Designing a minibinder against a halobacterial carbon-nitrogen hydrolase

The target is a nitrilase-related carbon-nitrogen hydrolase from Halobacteria, possibly a single domain of it.

Target sequence: MRMRQVATCQFEPAVGDTDSNIASIEKFARDLPDAVEFTVFPELCVTGYDLDIVQTQQFSIPGSMTERLSEVAHATETDLVVGLPEADGDSVYNSLVYISKSGVEATYRKQKLWGDEADQFDAGTTPVTVETSIGTLDYCCVTT

The site includes the target's strands at R4–Q10 and T136–C140, along with nearby V40, E43, Y49, K110, W114 and E117.

Starting 91-residue binder: DDDDFDVTLIMLINASGRRLPIVFYHDKKHKRYYAYLLDSSNPPPSKKNGIGVASFDDDDIRIHRVAPDGKPRNPKSDPDKNKTLEELLAE

The two are predicted to dock like this:
Amino acid sequence: MRMRQVATCQFEPAVGDTDSNIASIEKFARDLPDAVEFTVFPELCVTGYDLDIVQTQQFSIPGSMTERLSEVAHATETDLVVGLPEADGDSVYNSLVYISKSGVEATYRKQKLWGDEADQFDAGTTPVTVETSIGTLDYCCVTT
Amino acid sequence: DDDDFDVTLIMLINASGRRLPIVFYHDKKHKRYYAYLLDSSNPPPSKKNGIGVASFDDDDIRIHRVAPDGKPRNPKSDPDKNKTLEELLAE
Repeated sequence: MRMRQVATCQFEPAVGDTDSNIASIEKFARDLPDAVEFTVFPELCVTGYDLDIVQTQQFSIPGSMTERLSEVAHATETDLVVGLPEADGDSVYNSLVYISKSGVEATYRKQKLWGDEADQFDAGTTPVTVETSIGTLDYCCVTT
Repeated sequence: DDDDFDVTLIMLINASGRRLPIVFYHDKKHKRYYAYLLDSSNPPPSKKNGIGVASFDDDDIRIHRVAPDGKPRNPKSDPDKNKTLEELLAE
């Protein structure tokens, strides 16, 4: 009976330095035990938390940033949940993206925005459920 | 409705219907974002770097707390090693 593992990785992003942040994500994922197949990183970890930076660094999903993250998932043999600002037309979302070596598996757009977030982001409106090899992921809107 | 923090959850549900909450925490006062596995820690971890690990199979979920150096804790000495997620949430 083989136990499969999931991990959370907390790190402090370098604000505005996406190359450094991707390198950090890869380092954490590589350093985890081999049994870890699914790794979760903080909101907005690709850019760091700075609302001025979000205005200038936004990413299409799928797009070149999620392709880089899929390469990390491949190299580290783990699926990733990664936070980044998402551009879709004129809208910008605070998104959590589930990424495998095959690409984007799901995108959750933060539904409840707080304080200054509401000035910078649009709210997501769709709950997300994803089937994975380790179980069902259910992205939830949580009230405070 | 401006609180000092907000929370988003991803709920991981195994084949037997057991649930593991993965917490995304936004500390608005200190402008920090955290991702962690729900455990008896409250408030959330204050460390810049940290790793949480949970074991998962078709029947069970077991949360393993990781020491500050990133190594797994001793499973035999972990007081929560045999608790279900529902028991942990009731605490």

All mutations are in the binder, and each mutant is compared with the running best, initially this design. Every structure and outcome here is a model's prediction, and nothing has been measured at the bench.

1. What does L37Q do in the binder's third strand? Result: it ranks far worse, with no reliable placement on the target. Leucine rests against target T8, and a polar amide probably suits that sheltered spot poorly.

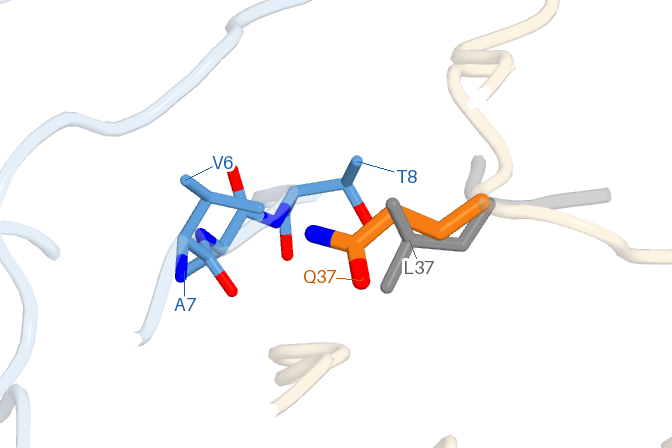
L37Q near target V6, A7 and T8, with the old side chain gray, the new one orange and target residues blue. Throughout, dashed lines are the polar contacts of just the one model drawn; the description keeps to bonds found in a majority of the models.

2. How does I10V/F24L/Y36H/I51L, spread over four strands, fare? Result: it scores far below the running best, and no dependable complex emerges. Binder I10 had met target L137 and Y139, F24 target V40, E43 and L96, and I51 target F28 and L32; Y36 only grazed the target. Disturbed packing is plausible, but no single mutation can be blamed.

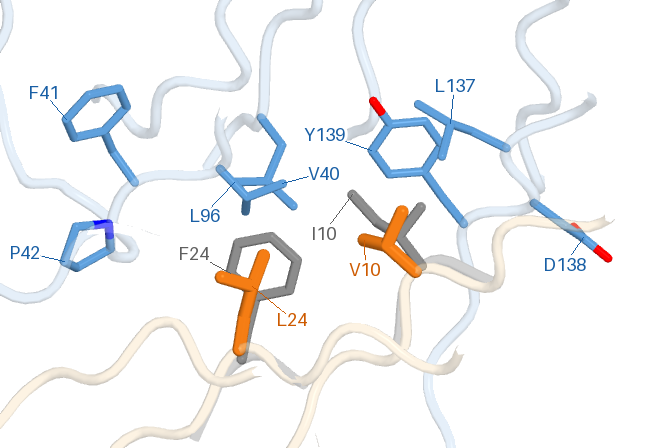
F24L and I10V near target V40, L96, L137 and Y139.

3. What follows from T8Q in the first strand? Result: it is predicted to be tolerated, ranking about the same. The longer glutamine hydrogen-bonds to target E43 and touches K110, both of which threonine only brushed. These contacts bring no evident gain, and the mutation is set aside.

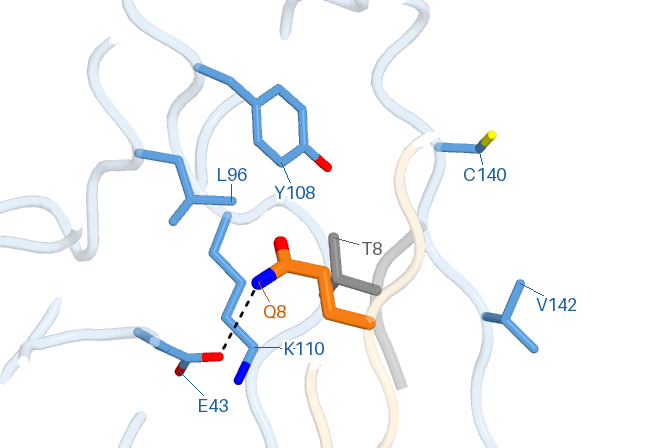
T8Q beside target E43 and K110.

4. How does H26F in the second strand compare? Result: it ranks better and becomes the running best. Phenylalanine gives up histidine's contact and hydrogen bond with target E117, keeps target Y49 and adds W114. Binder D6 also leaves the like charges of target E43 and E117, though it loses its salt bridge to K110. Aromatic packing and reduced repulsion may both contribute.

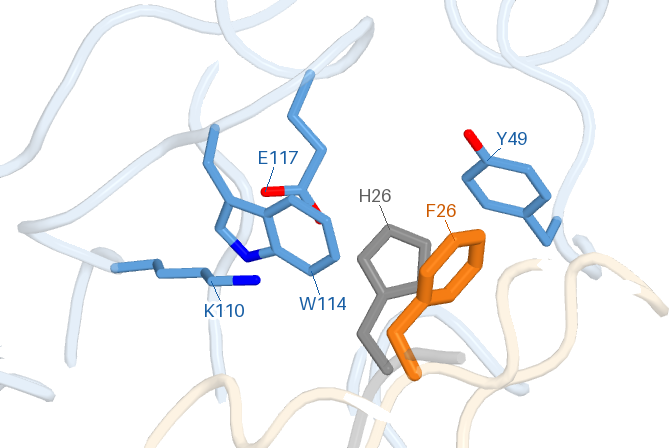
H26F among target Y49, W114 and E117.

5. What is the effect of L12I/A35M/G50P/E86D? Result: the predicted effect is negative. Binder position 12 keeps its backbone pairing, M35 reaches target T8, C9 and V40–P42, and D86, in the helix, loses touch with target P33. Proline lacks an amide hydrogen, and P50 loses glycine's backbone bond to target Q10. That is a likely cost, though it is not isolated.

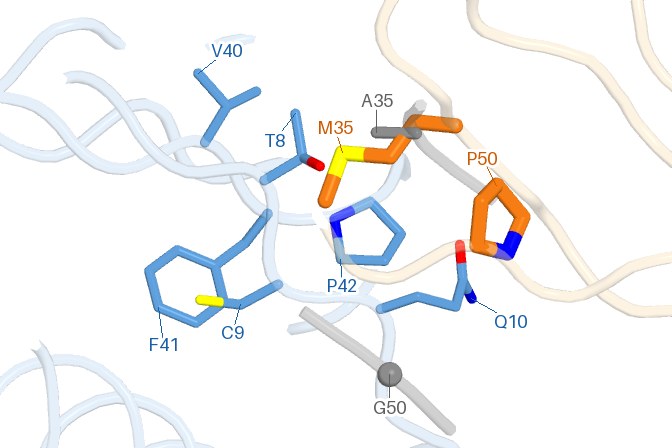
A35M and G50P near target T8, Q10 and V40–P42.

6. What does I10V do alone? Result: the ranking is essentially unchanged, and isoleucine stays. In this model, either residue pairs with target C140 through the backbone, which needs no particular side chain. This hints that the other mutations mattered more in mutant 2, although the background differs.

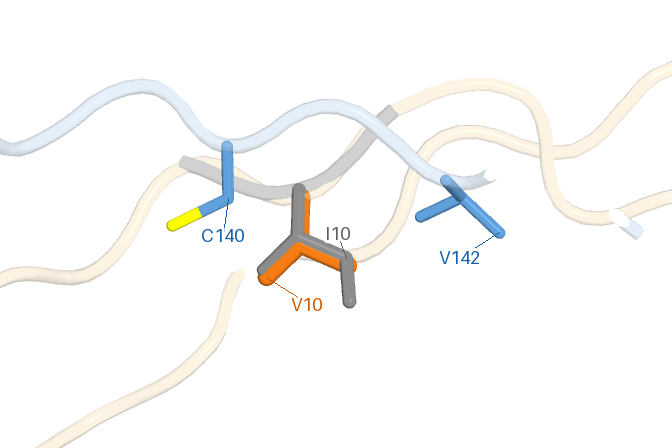
I10V beside target C140 and V142.

7. How does A35Y in the third strand fare? Result: it is predicted to be severely damaging, and the binder cannot be placed with confidence. Alanine's backbone hydrogen-bonds to target Q10, so the chains lie close here, and a tyrosine ring probably has too little room.

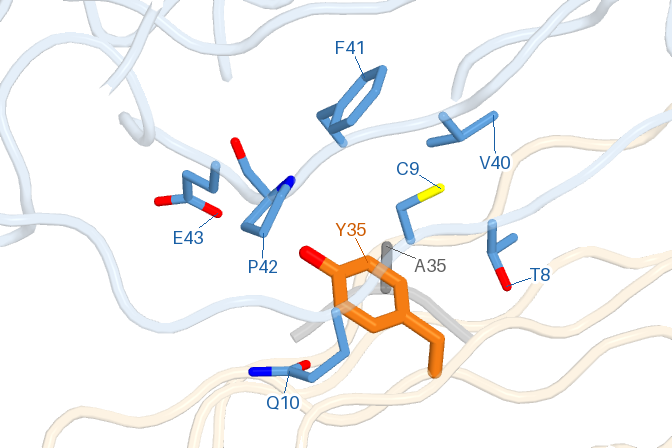
A35Y near target T8, Q10 and V40–E43.

8. What about Y34I, one position earlier? Result: it scores below the running best. Isoleucine makes closer contact with target Q10 than tyrosine did, but binder T8 loses its bond to target E43, and binder L9 leaves target L96 and K110. Other contacts form, so the cause is unclear.

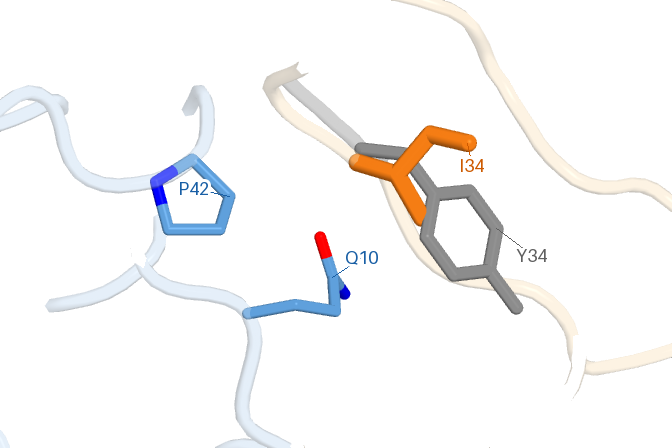
Y34I beside target Q10 and P42.

9. What does G50A do in the fourth strand? Result: it is predicted to be advantageous and is carried forward. Alanine keeps the backbone bond to target Q10 and adds side-chain contact with it. The binder also resettles, pairing its V7 and L9 with target V142 and C140. A methyl group may steady the strand while preserving the amide hydrogen that proline lacks.

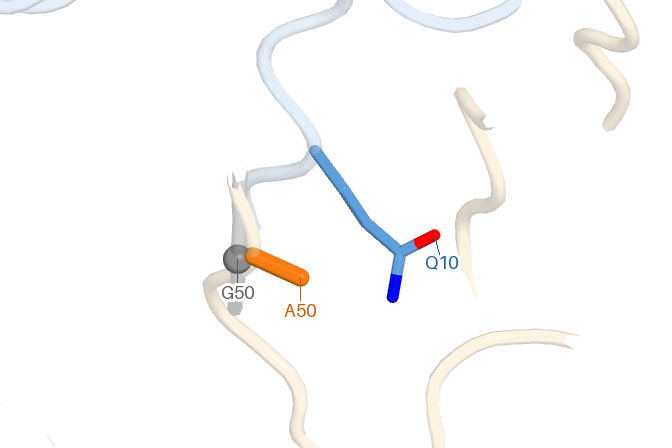
G50A beside target Q10.

10. How does D57L, at the end of that strand, compare? Result: it ranks far worse, leaving the binding arrangement uncertain. Aspartate lay against target M1 and M3, which might seem to suit leucine, so the contacts do not explain this outcome.

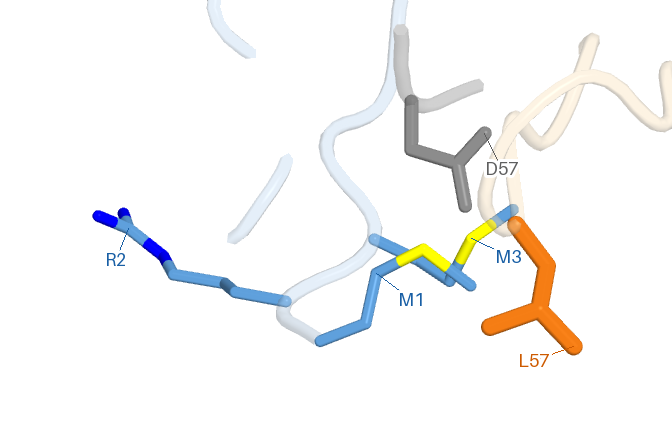
D57L near target M1, R2 and M3, with the mutant overlaid on the earlier design's pose.

11. What comes of D6S/T8Q/I13T/F24Q in the first two strands? Result: it scores above the running best, and all four mutations are kept. Binder S6 hydrogen-bonds to target E43, K110 and E117, a mostly acidic cluster that should suit a neutral hydroxyl better than aspartate. Binder Q24 retains phenylalanine's contacts with target V40, E43 and L96 and adds a bond to the F41 backbone. Binder Q8 touches target K110, while T13 preserves backbone pairing with target T136. The credit belongs to the set, although T8Q alone was neutral earlier.

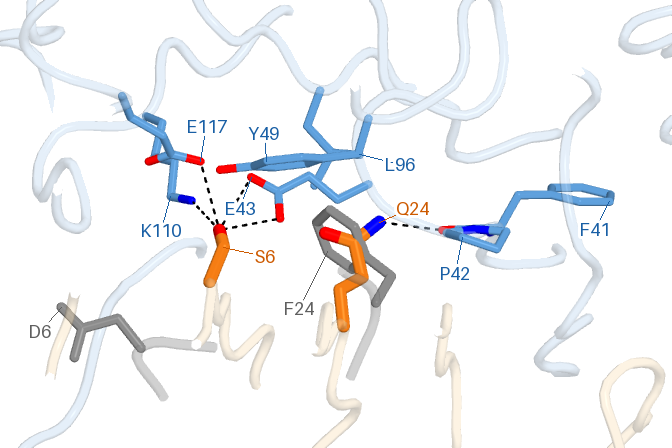
D6S and F24Q near target F41, E43, K110 and E117, with the old binder overlaid on the new pose.

12. How does D2L/R32K/Y34K/K48E fare? Result: the predicted effect is strongly negative. Binder L2 still touches target W114 but loses the backbone bond to G115. K32 hardly engages the target, and K34 slips away from target Q10. Reversing the charge at binder position 48 removes a salt bridge to target E12, a plausible but unproven contributor.

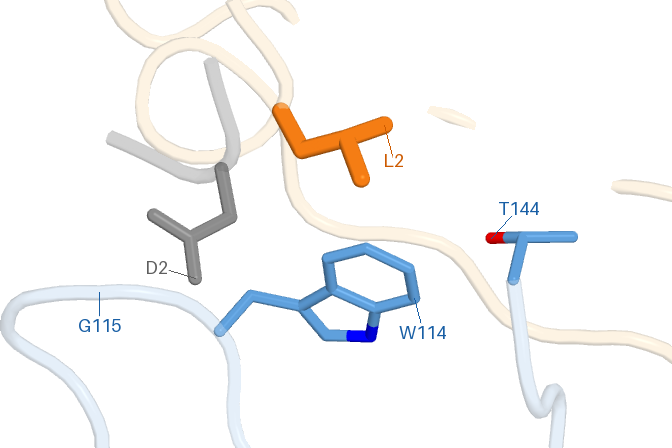
D2L beside target W114 and G115.

13. What does M11F/L12F/N14D/V53Y do? Result: it ranks far worse, with no trustworthy model of the complex. Binder M11 had paired with target D138, V53 met target Q5, and N14 was peripheral. Binder L12 nestled among target V6, F38, I134 and L137, where a ring may be too bulky, but the individual effects cannot be separated.

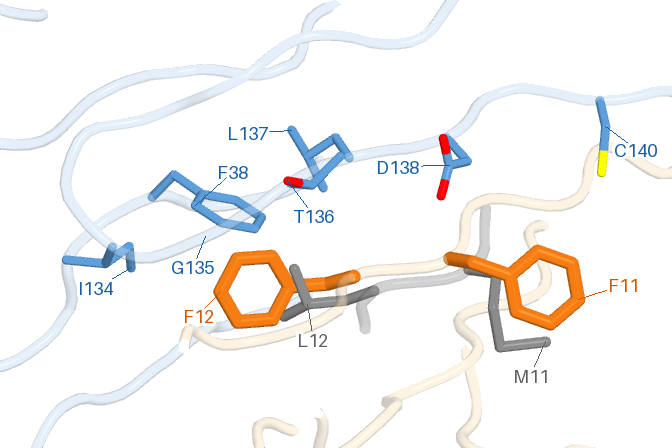
L12F and M11F near target F38, I134, L137 and D138.

14. How does F5Y/N14H/F26R/A35G compare? Result: it scores far below the running best. Binder Y5 keeps contact with target W114, H14 reaches target I134, and R26 stays on target Y49 while bonding to the E43 backbone. Binder G35, however, loses alanine's backbone bonds to target T8 and Q10 and its contact with P42. Glycine may be too flexible here, though R26 or the others could share the blame.

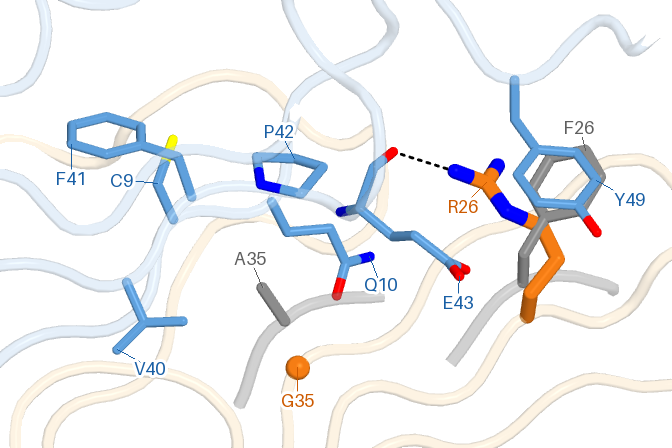
A35G and F26R near target Q10, P42, E43 and Y49.

15. What is the effect of Y33R in the third strand? Result: it is predicted to be highly damaging. Tyrosine lay against target E12, P13, P42, G48 and Y49 and hydrogen-bonded to the Y49 backbone. Arginine keeps only Y49 from that set and forms a salt bridge with target E43, while binder S6 loses its bonds to target E43 and E117. The new charge pair apparently cannot replace the ring's fit.

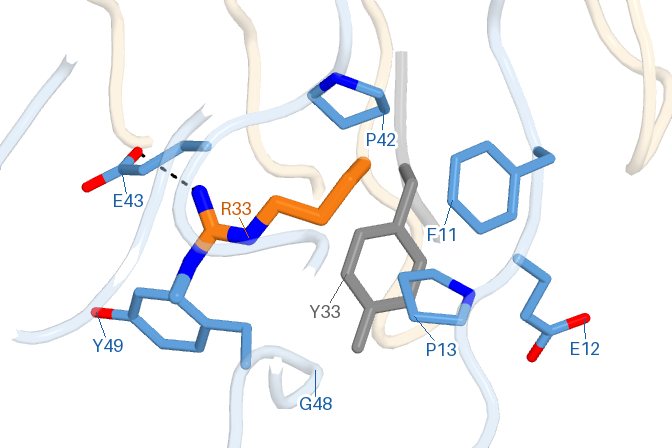
Y33R among target P13, P42, E43 and Y49.

16. What does N49P do in the loop before the fourth strand? Result: it ranks worse. Proline loses asparagine's contact with target F28, binder K48 parts from target E12, and different loop residues bond to target Q10. The rigid ring probably reshapes the loop.

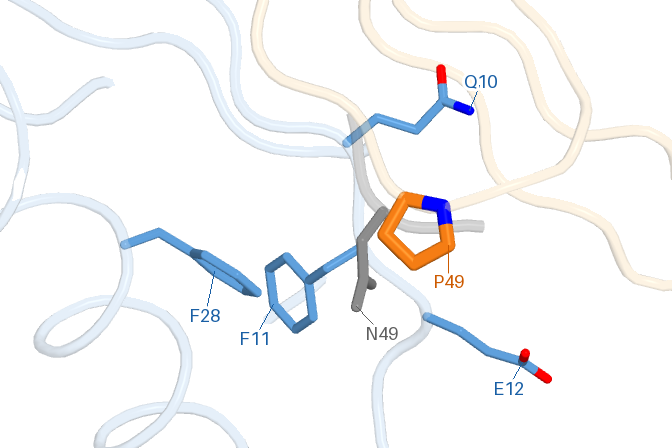
N49P near target Q10, E12 and F28.

The overall best is mutant 11, which carries D6S/T8Q/I13T/F24Q/H26F/G50A. It ranks far better than the start, and its interface is confidently predicted.

Final sequence: DDDDFSVQLIMLTNASGRRLPIVQYFDKKHKRYYAYLLDSSNPPPSKKNAIGVASFDDDDIRIHRVAPDGKPRNPKSDPDKNKTLEELLAE

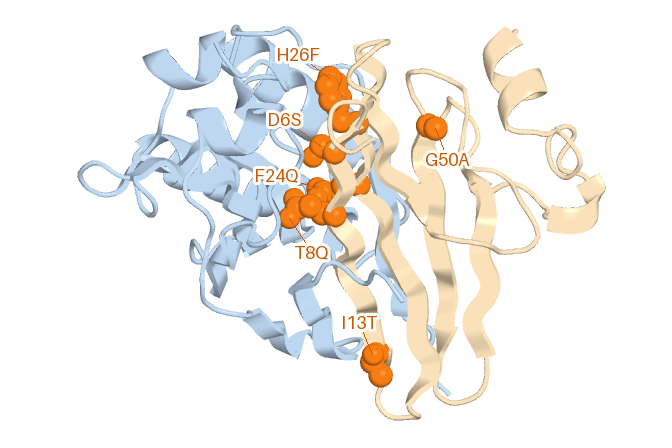
The final complex, with the target pale blue, the binder pale orange and the side chains that differ from the start as orange spheres.

The predictions favor a binder that pairs backbones with both target strands: its L9, M11 and T13 along target C140–T136, and its A50–F56 stretch along target Q10–R4. They favor tyrosine at binder position 33 and phenylalanine at 26, both against target Y49, alanine at 35 and 50 beside target Q10, and leucine at 37 against target T8. With evidence only from combined mutations, they also favor neutral polar residues at binder positions 6 and 24 near target E43, leucine at 12 by target L137, and lysine at 48 opposite target E12.

In the binder, they weigh against a ring at 35, glutamine at 37, arginine at 33, isoleucine at 34, leucine at 57, and proline at 49 and probably 50. A new contact alone is a poor guide, since several mutants gain one and still rank worse.